The target is BssR, a regulator of biofilm formation in Enterobacteriaceae. Its site combines a helical surface, where charged side chains border a hydrophobic patch, with an adjoining loop.

Target sequence: MTDSKLKRQMMRRLINARIDLDAYLQLRKAKGYMSVGDNDHLRTNLLELCCELRGNVVPLTRCSSRKELEMMRQAGEAIASAAVCLMTGRYDCPSYIAVNVETLERCLTALTNSIRKLDAESPMTHA

Starting nanobody, numbered sequentially like the target: QVQLVESGGGVVQPGRSLRLSCAASGFTSSFSEMIWYRQAPGKQRELVASIMPEFGVINYADSVKGRFTISRDNSKNTMYLQMNSLKPEDTAVYYCAKKDYGIEGSGLYWGQGTQVTVSS

A model of the two together, with the target as the first chain:
Amino acid sequence: MTDSKLKRQMMRRLINARIDLDAYLQLRKAKGYMSVGDNDHLRTNLLELCCELRGNVVPLTRCSSRKELEMMRQAGEAIASAAVCLMTGRYDCPSYIAVNVETLERCLTALTNSIRKLDAESPMTHA
Amino acid sequence: QVQLVESGGGVVQPGRSLRLSCAASGFTSSFSEMIWYRQAPGKQRELVASIMPEFGVINYADSVKGRFTISRDNSKNTMYLQMNSLKPEDTAVYYCAKKDYGIEGSGLYWGQGTQVTVSS
């Protein structure tokens, strides 16, 4: 996989993570809790993305500006913080968990801002 | 394949301590979450404590905070649960679990469980 193809793949993964986190938040706010299964699914996906970002630091550095690398780092921190929040929720009973909404909202905002700045630095438009 | 071996369960009086161990073998992974669960008779399995060394994260159920301590020996890939000030409501089968995260996917592994009984 070329370095630029890898960078596009990581950008897509970040965008999908934002979409999934936003969807989780909407349901959490509407219901007041989430199933342990839905919580585990999102947490697993976020942690896998953390692993991919860590495992691809060298090739991403080769194809990214310093500003892009900083925005990717900030996105990774937001994703890691969201995963920790999903790990530390309060159980209503063994089947349901309530995570801290304010913390996840800050993570979603930070992730959204990082993605927007990454798109501004390297637009994905082909004319 | 990952194998988890638990030890340290037993019968103790209220107020005493036990230390559970979970040794993991047979894997390579970038990130691992190690977890203690317990299941009391007639109840659903519940999370007791978890540790994810790569993030420095330790999590506890409210019912055990301040009494139980999870730790990991980095050199031996072994997780511990120090259980102090044990109460009858801590009586359960305790399960070690390990969740691996990798670029090619994730795995979840379970130990066989170890009985902890707190009674006079």
């Amino acid at each position: 996989m070329t370095d630029s193809k890898l960078k596009r793949q990581m950008m897509r993964r970040l965008i999908n993570a934002r979409i999934d986190l936003d969807a989780y938040l909407q349901l959490r706010k509407a219901k007041g809790y989430m199933s342990v299964g839905d919580n585990d699914h999102l947490r697993t996906n976020l942690l896998e993305l953390c692993c991919e970002l860590r495992g691809n630091v060298v090739p991403l550095t080769r194809c990214s500006s310093r500003k892009e690398l900083e925005m990717m780092r900030q996105a990774g921190e937001a994703i890691a913080s969201a995963a920790v929040c999903l790990m530390t929720g309060r159980y209503d009973c063994p089947s349901y968990i309530a995570v801290n909404v304010e913390t996840l909202e800050r993570c979603l905002t930070a992730l959204t801002n990082s993605i927007r700045k990454l798109d501004a630095e390297s637009p994905m438009t082909h004319a | 394949q990952v194998q988890l071996v638990e030890s340290g369960g037993g019968v103790v009086q209220p107020g005493r301590s036990l230390r559970l161990s979970c040794a993991a073998s047979g894997f390579t992974s970038s990130f691992s979450e190690m977890i203690w669960y317990r299941q009391a008779p007639g109840k659903q399995r519940e999370l007791v404590a978890s540790i994810m060394p790569e993030f420095g994260v330790i999590n506890y159920a409210d019912s055990v905070k301040g009494r139980f301590t999870i730790s990991r020996d980095n050199s031996k890939n072994t997780m511990y649960l120090q259980m102090n000030s044990l109460k009858p409501e801590d009586t359960a089968v305790y399960y070690c679990a390990k969740k691996d995260y990798g670029i090619e996917g994730s795995g979840l592994y379970w130990g066989q469980g170890t009985q902890v009984t707190v009674s006079s």

The target's patch includes L47, A80, V84 and M87, with R43, E48 and E52 nearby, and its loop contributes residues from G89 to S95. All structures and binding effects here are computed, not measured. Each variant is compared with the template, the best nanobody so far.

What does G102->T do in CDR3?

Result: The modelled interaction gets stronger, and this variant becomes the template. Glycine grazes target E48 and C51, whereas threonine brushes only C51, and binder S106 now packs against target E48. Threonine may help by making the loop less flexible.

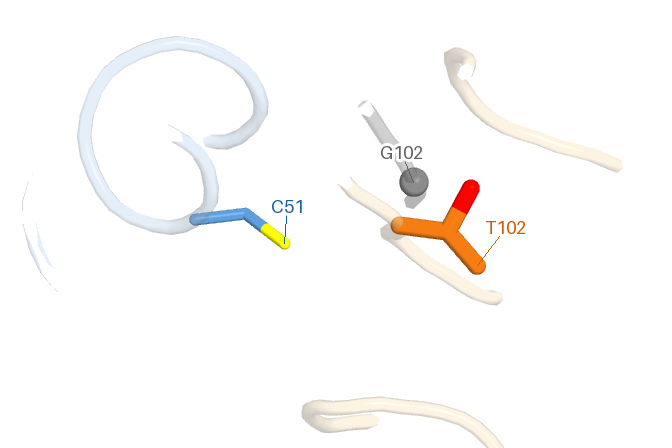
G102->T beside target C51, with the old residue gray, the new one orange and the target blue. These views use one predicted model apiece and draw its polar contacts as dashes; only those that persist from model to model count as bonds in the text.

How does F31->S in CDR1 fare?

Result: It is strongly disfavored by the calculation. Phenylalanine lies against target C50, C51 and R54, while the serine variant cannot be placed reliably. A small polar group probably cannot replace the ring's broad surface.

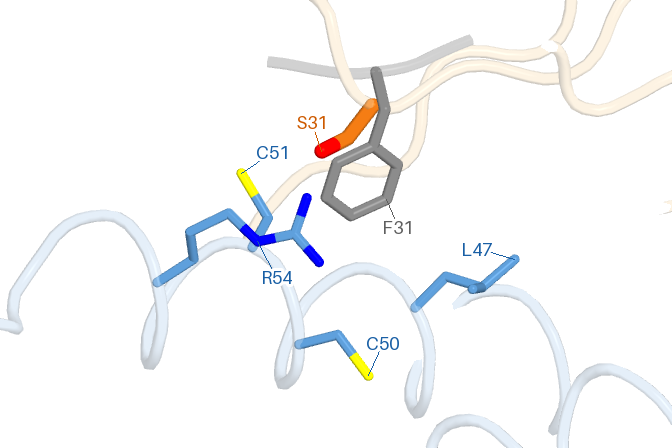
F31->S overlaid on the template's pose, with target L47, C50, C51 and R54.

What follows from S106->R in CDR3?

Result: The modelled interaction gets much stronger, and R106 joins T102 in the template. Serine hydrogen-bonds to target E48; arginine keeps the packing there and forms salt bridges with both E48 and E52. Its length and positive charge appear well matched to this acidic pair. Binder F31, F55 and V57 also gain contact with target L47, M87 and T88, respectively, though F55 leaves target C50.

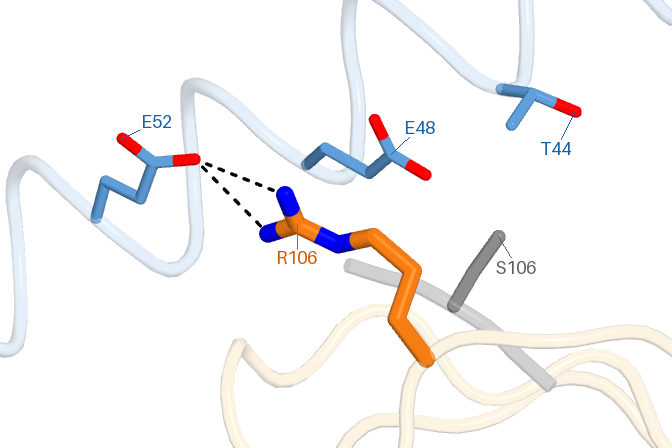
S106->R with target T44, E48 and E52.

And R106->H at the same position?

Result: This is predicted to be very harmful. Histidine touches target T44 and hydrogen-bonds to E48, but the salt bridges disappear. Shorter and mostly neutral, it seems unable to engage both glutamates.

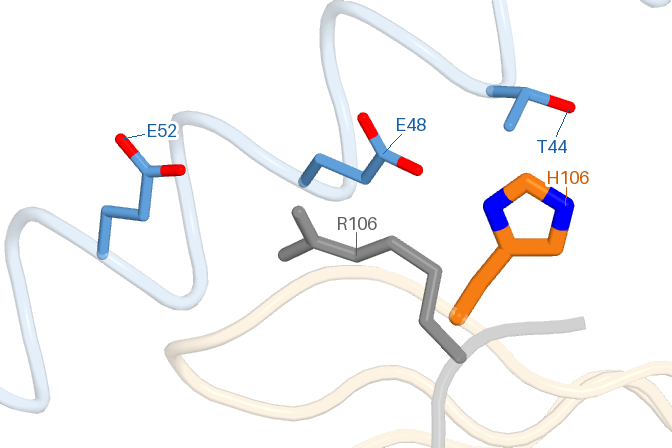
R106->H with target T44, E48 and E52.

What is the effect of L108->D in CDR3?

Result: The modelled interaction gets much weaker. Neither residue has a lasting contact with the target, yet binder F55, V57 and N59 lose contacts with target M87, T88 and G89. The effect is presumably indirect, perhaps through the shape of CDR3.

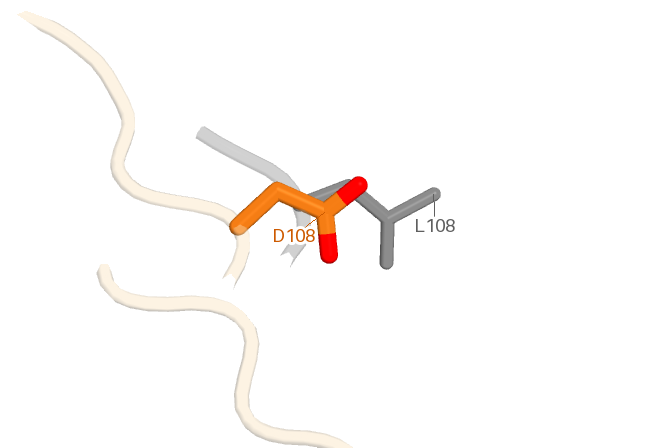
L108->D, with no target residue near enough to show.

How does N59->H in CDR2 compare?

Result: The calculation strongly disfavors it. Asparagine hydrogen-bonds to the backbone of target M87 and G89 and rests on T88. Histidine yields no dependable pose, possibly because its ring cannot reproduce the amide's bonding geometry.

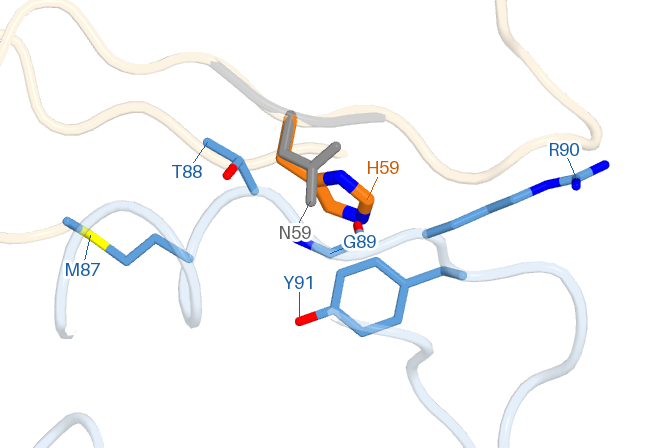
N59->H overlaid on the template's pose, with target M87 through Y91.

What happens with E33->I in CDR1?

Result: The mutation is predicted to be very harmful. Glutamate forms a salt bridge with target R43 and touches M87, whereas isoleucine leaves the nanobody's placement uncertain. The charge pairing is the likely missing ingredient.

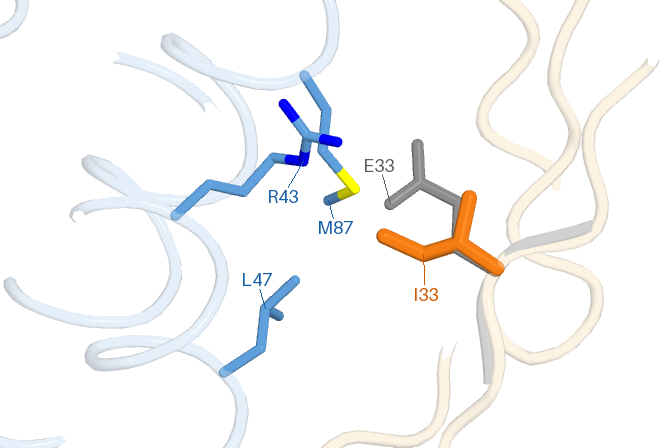
E33->I overlaid on the template's pose, with target R43, L47 and M87.

What about E54->T in CDR2?

Result: The modelled interaction weakens sharply. The glutamate has no consistent partner on the target, yet the threonine variant lacks a reliable pose. The contacts do not explain this.

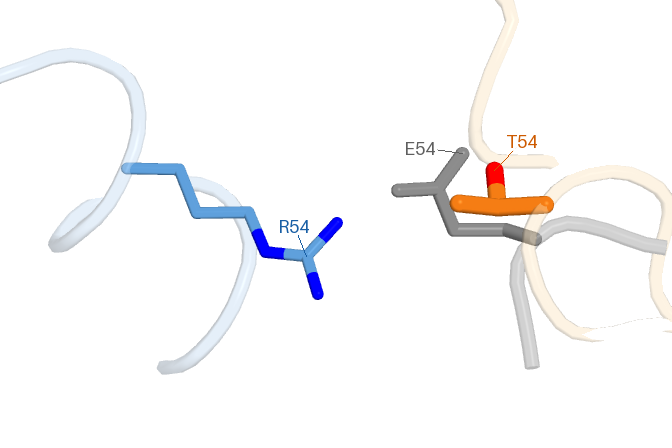
Binder E54->T overlaid on the template's pose, with target R54.

How does I103->R in CDR3 turn out?

Result: It is predicted to be harmful. Isoleucine packs against target E52, which arginine only skims despite its opposite charge. Framework contacts with target R90, P94 and S95 are also lost. With binder R106 already pairing with that glutamate, packing may be worth more here than another charge.

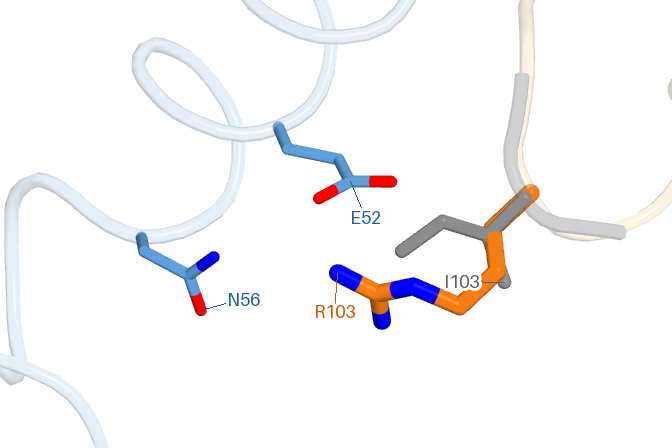
I103->R with target E52 and N56.

What does R106->N do in CDR3?

Result: It is heavily disfavored by the calculation. Arginine's salt bridges to target E48 and E52 give way to an uncertain pose. Like serine and histidine, asparagine lacks the reach and full positive charge that seem to matter here.

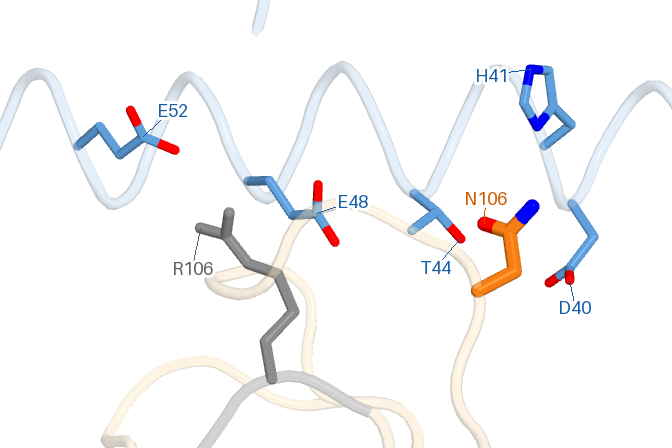
R106->N overlaid on the template's pose, with target T44, E48 and E52.

What follows from F55->I in CDR2?

Result: The modelled interaction becomes far weaker. Phenylalanine covers target L47, A80, V84 and M87, but isoleucine holds no stable contact. The nanobody shifts, and its E33 loses the salt bridge to target R43, suggesting that the ring anchors the pose.

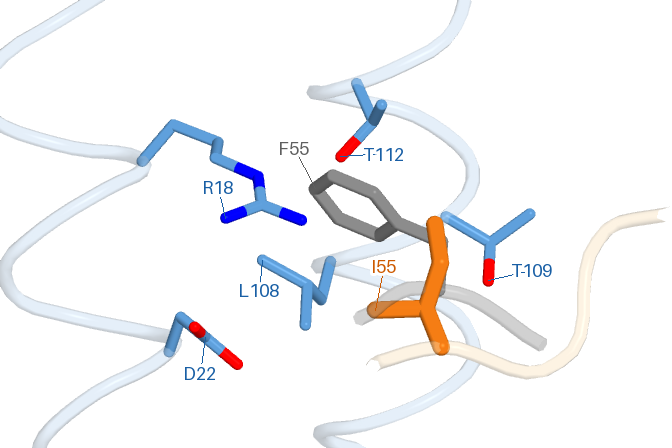
F55->I with the template overlaid on the variant's pose, showing target R18, D22, L108, T109 and T112.

How does M52->F in CDR2 fare?

Result: The calculation disfavors it. Both side chains lie against target L47 and M87, but binder N59 loses its contacts with target T88 and G89. A rigid ring may fit the patch less comfortably than flexible methionine.

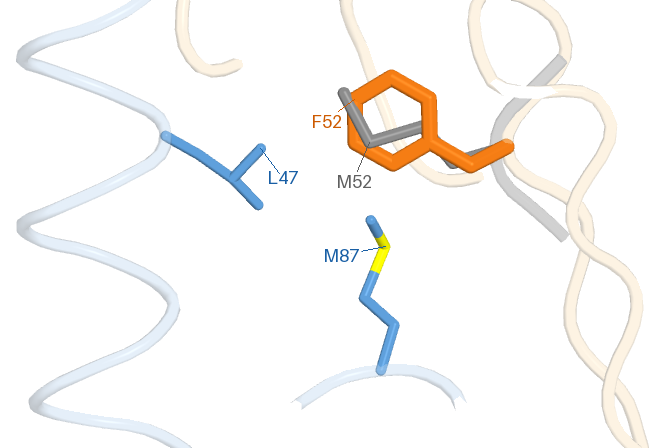
M52->F with target L47 and M87.

What happens with N59->W in CDR2?

Result: The modelled interaction gets weaker. Tryptophan keeps the contacts with target T88 and G89 and reaches Y91, but gives up the backbone hydrogen bond to M87. Framework contacts with target P94 and S95 go too. As with histidine, a ring seems a poor substitute for the compact amide.

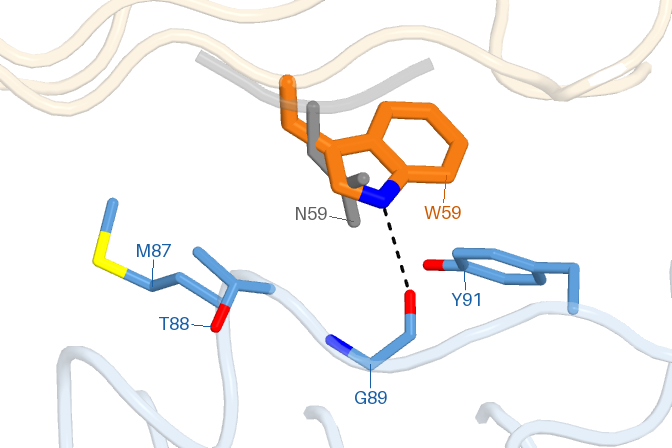
N59->W with target M87, T88, G89 and Y91.

What is the effect of S50->I in CDR2?

Result: It is predicted to be very harmful. Serine has no regular target contact. Isoleucine reaches target M87, but binder F55 loses its hold on that residue, and framework packing on target R90 and P94 is reduced. The extra bulk may crowd an already occupied patch.

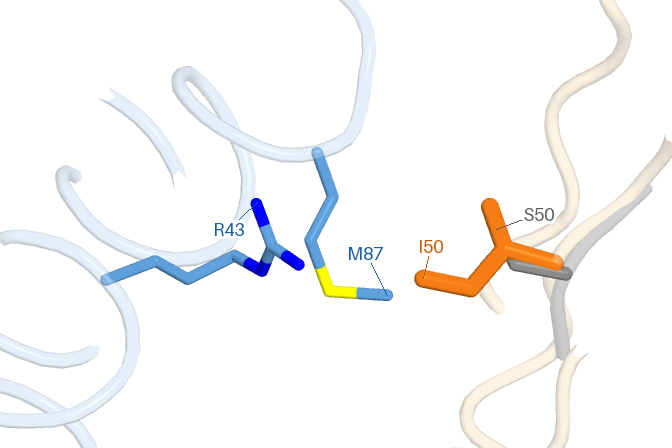
S50->I with target R43 and M87.

How does Y101->F in CDR3 compare?

Result: The modelled interaction gets much weaker. Phenylalanine retains tyrosine's packing on target T44, L47 and E48 and adds C51, while binder F55, V57 and T102 lose contact with target M87, T88 and C51, respectively. The hydroxyl may help position the ring, though no hydrogen bond to the target accounts for this.

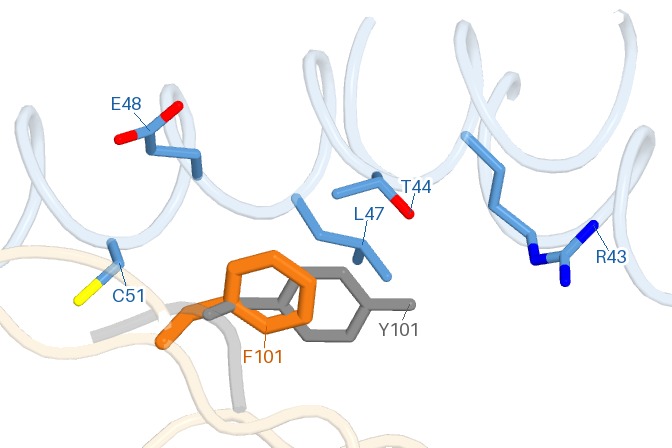
Y101->F with target T44, L47, E48 and C51.

What about I103->V in CDR3?

Result: The calculation strongly disfavors it. Isoleucine leans on target E52, whereas valine gives no trustworthy pose. Together with the arginine variant, this suggests a need for isoleucine's particular shape, though that contact hardly explains so large an effect.

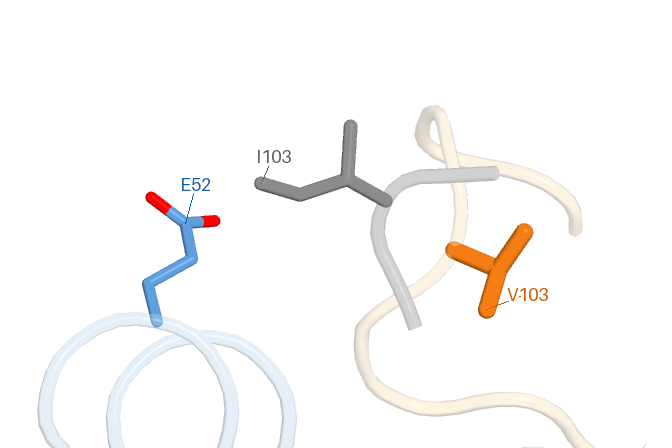
I103->V overlaid on the template's pose, with target E52.

What does Y101->L do in CDR3?

Result: The mutation is predicted to be highly harmful. Tyrosine spans target T44, L47 and E48, while the leucine variant has no well-defined placement. Since phenylalanine also fares poorly, both ring and hydroxyl may matter.

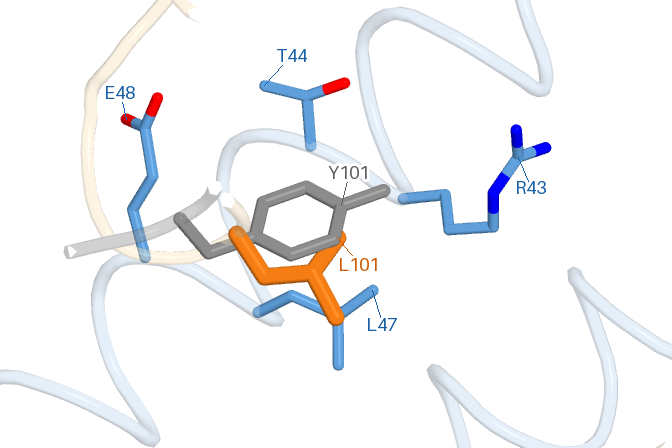
Y101->L overlaid on the template's pose, with target R43, T44, L47 and E48.

How does V57->K in CDR2 turn out?

Result: The modelled interaction weakens greatly. Valine nestles against target V84, M87 and T88, and no convincing pose emerges with lysine. A long, charged side chain probably suits this largely nonpolar spot badly.

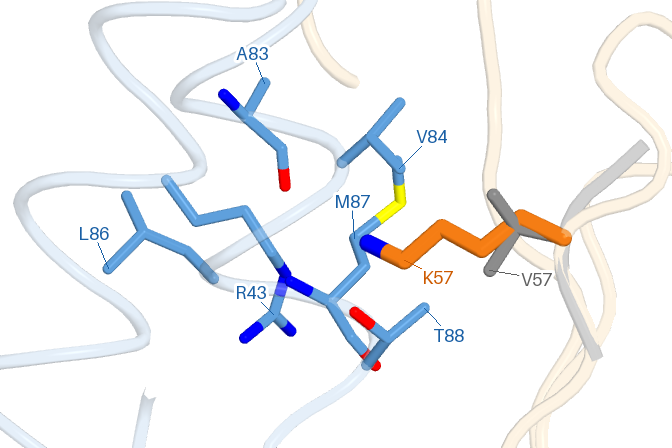
V57->K overlaid on the template's pose, with target V84, M87 and T88.

The best design overall is G102->T/S106->R, with a confidently predicted interface and a much stronger modelled interaction than the starting nanobody.

Final sequence: QVQLVESGGGVVQPGRSLRLSCAASGFTSSFSEMIWYRQAPGKQRELVASIMPEFGVINYADSVKGRFTISRDNSKNTMYLQMNSLKPEDTAVYYCAKKDYTIEGRGLYWGQGTQVTVSS

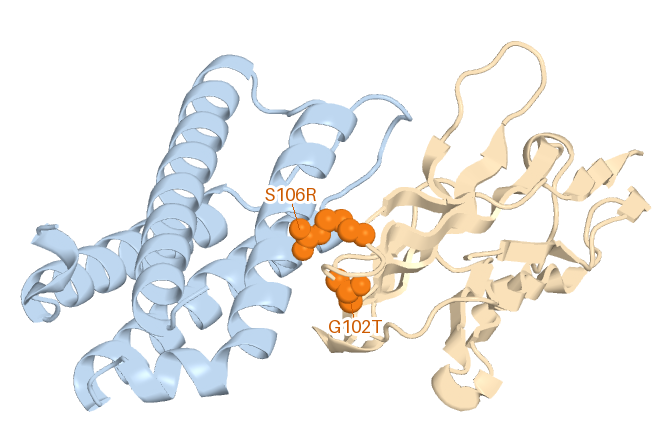
The final complex, with the target pale blue, the nanobody pale orange and its T102 and R106 side chains as orange spheres.

Against BssR, the predictions favor hydrophobic packing flanked by matched charges. The binder's aromatic F55, flexible M52 and compact V57 cover the patch around target L47, V84 and M87, while its F31 and Y101 lay rings along the helix bearing target C51. Binder R106 supplies a long, positive side chain for target E48 and E52, and binder E33 a negative one for target R43. The predictions also favor the binder's threonine at 102, isoleucine at 103 and small amide at 59, along with framework contacts to the target's loop.

They disfavor trimming the binder's aromatic residues, removing its paired charges, adding bulk at 50, 52 or 59, and putting positive charge at 57 or 103. Even binder E54 and L108, which lack steady target contacts, are predicted to do far better than the replacements tried.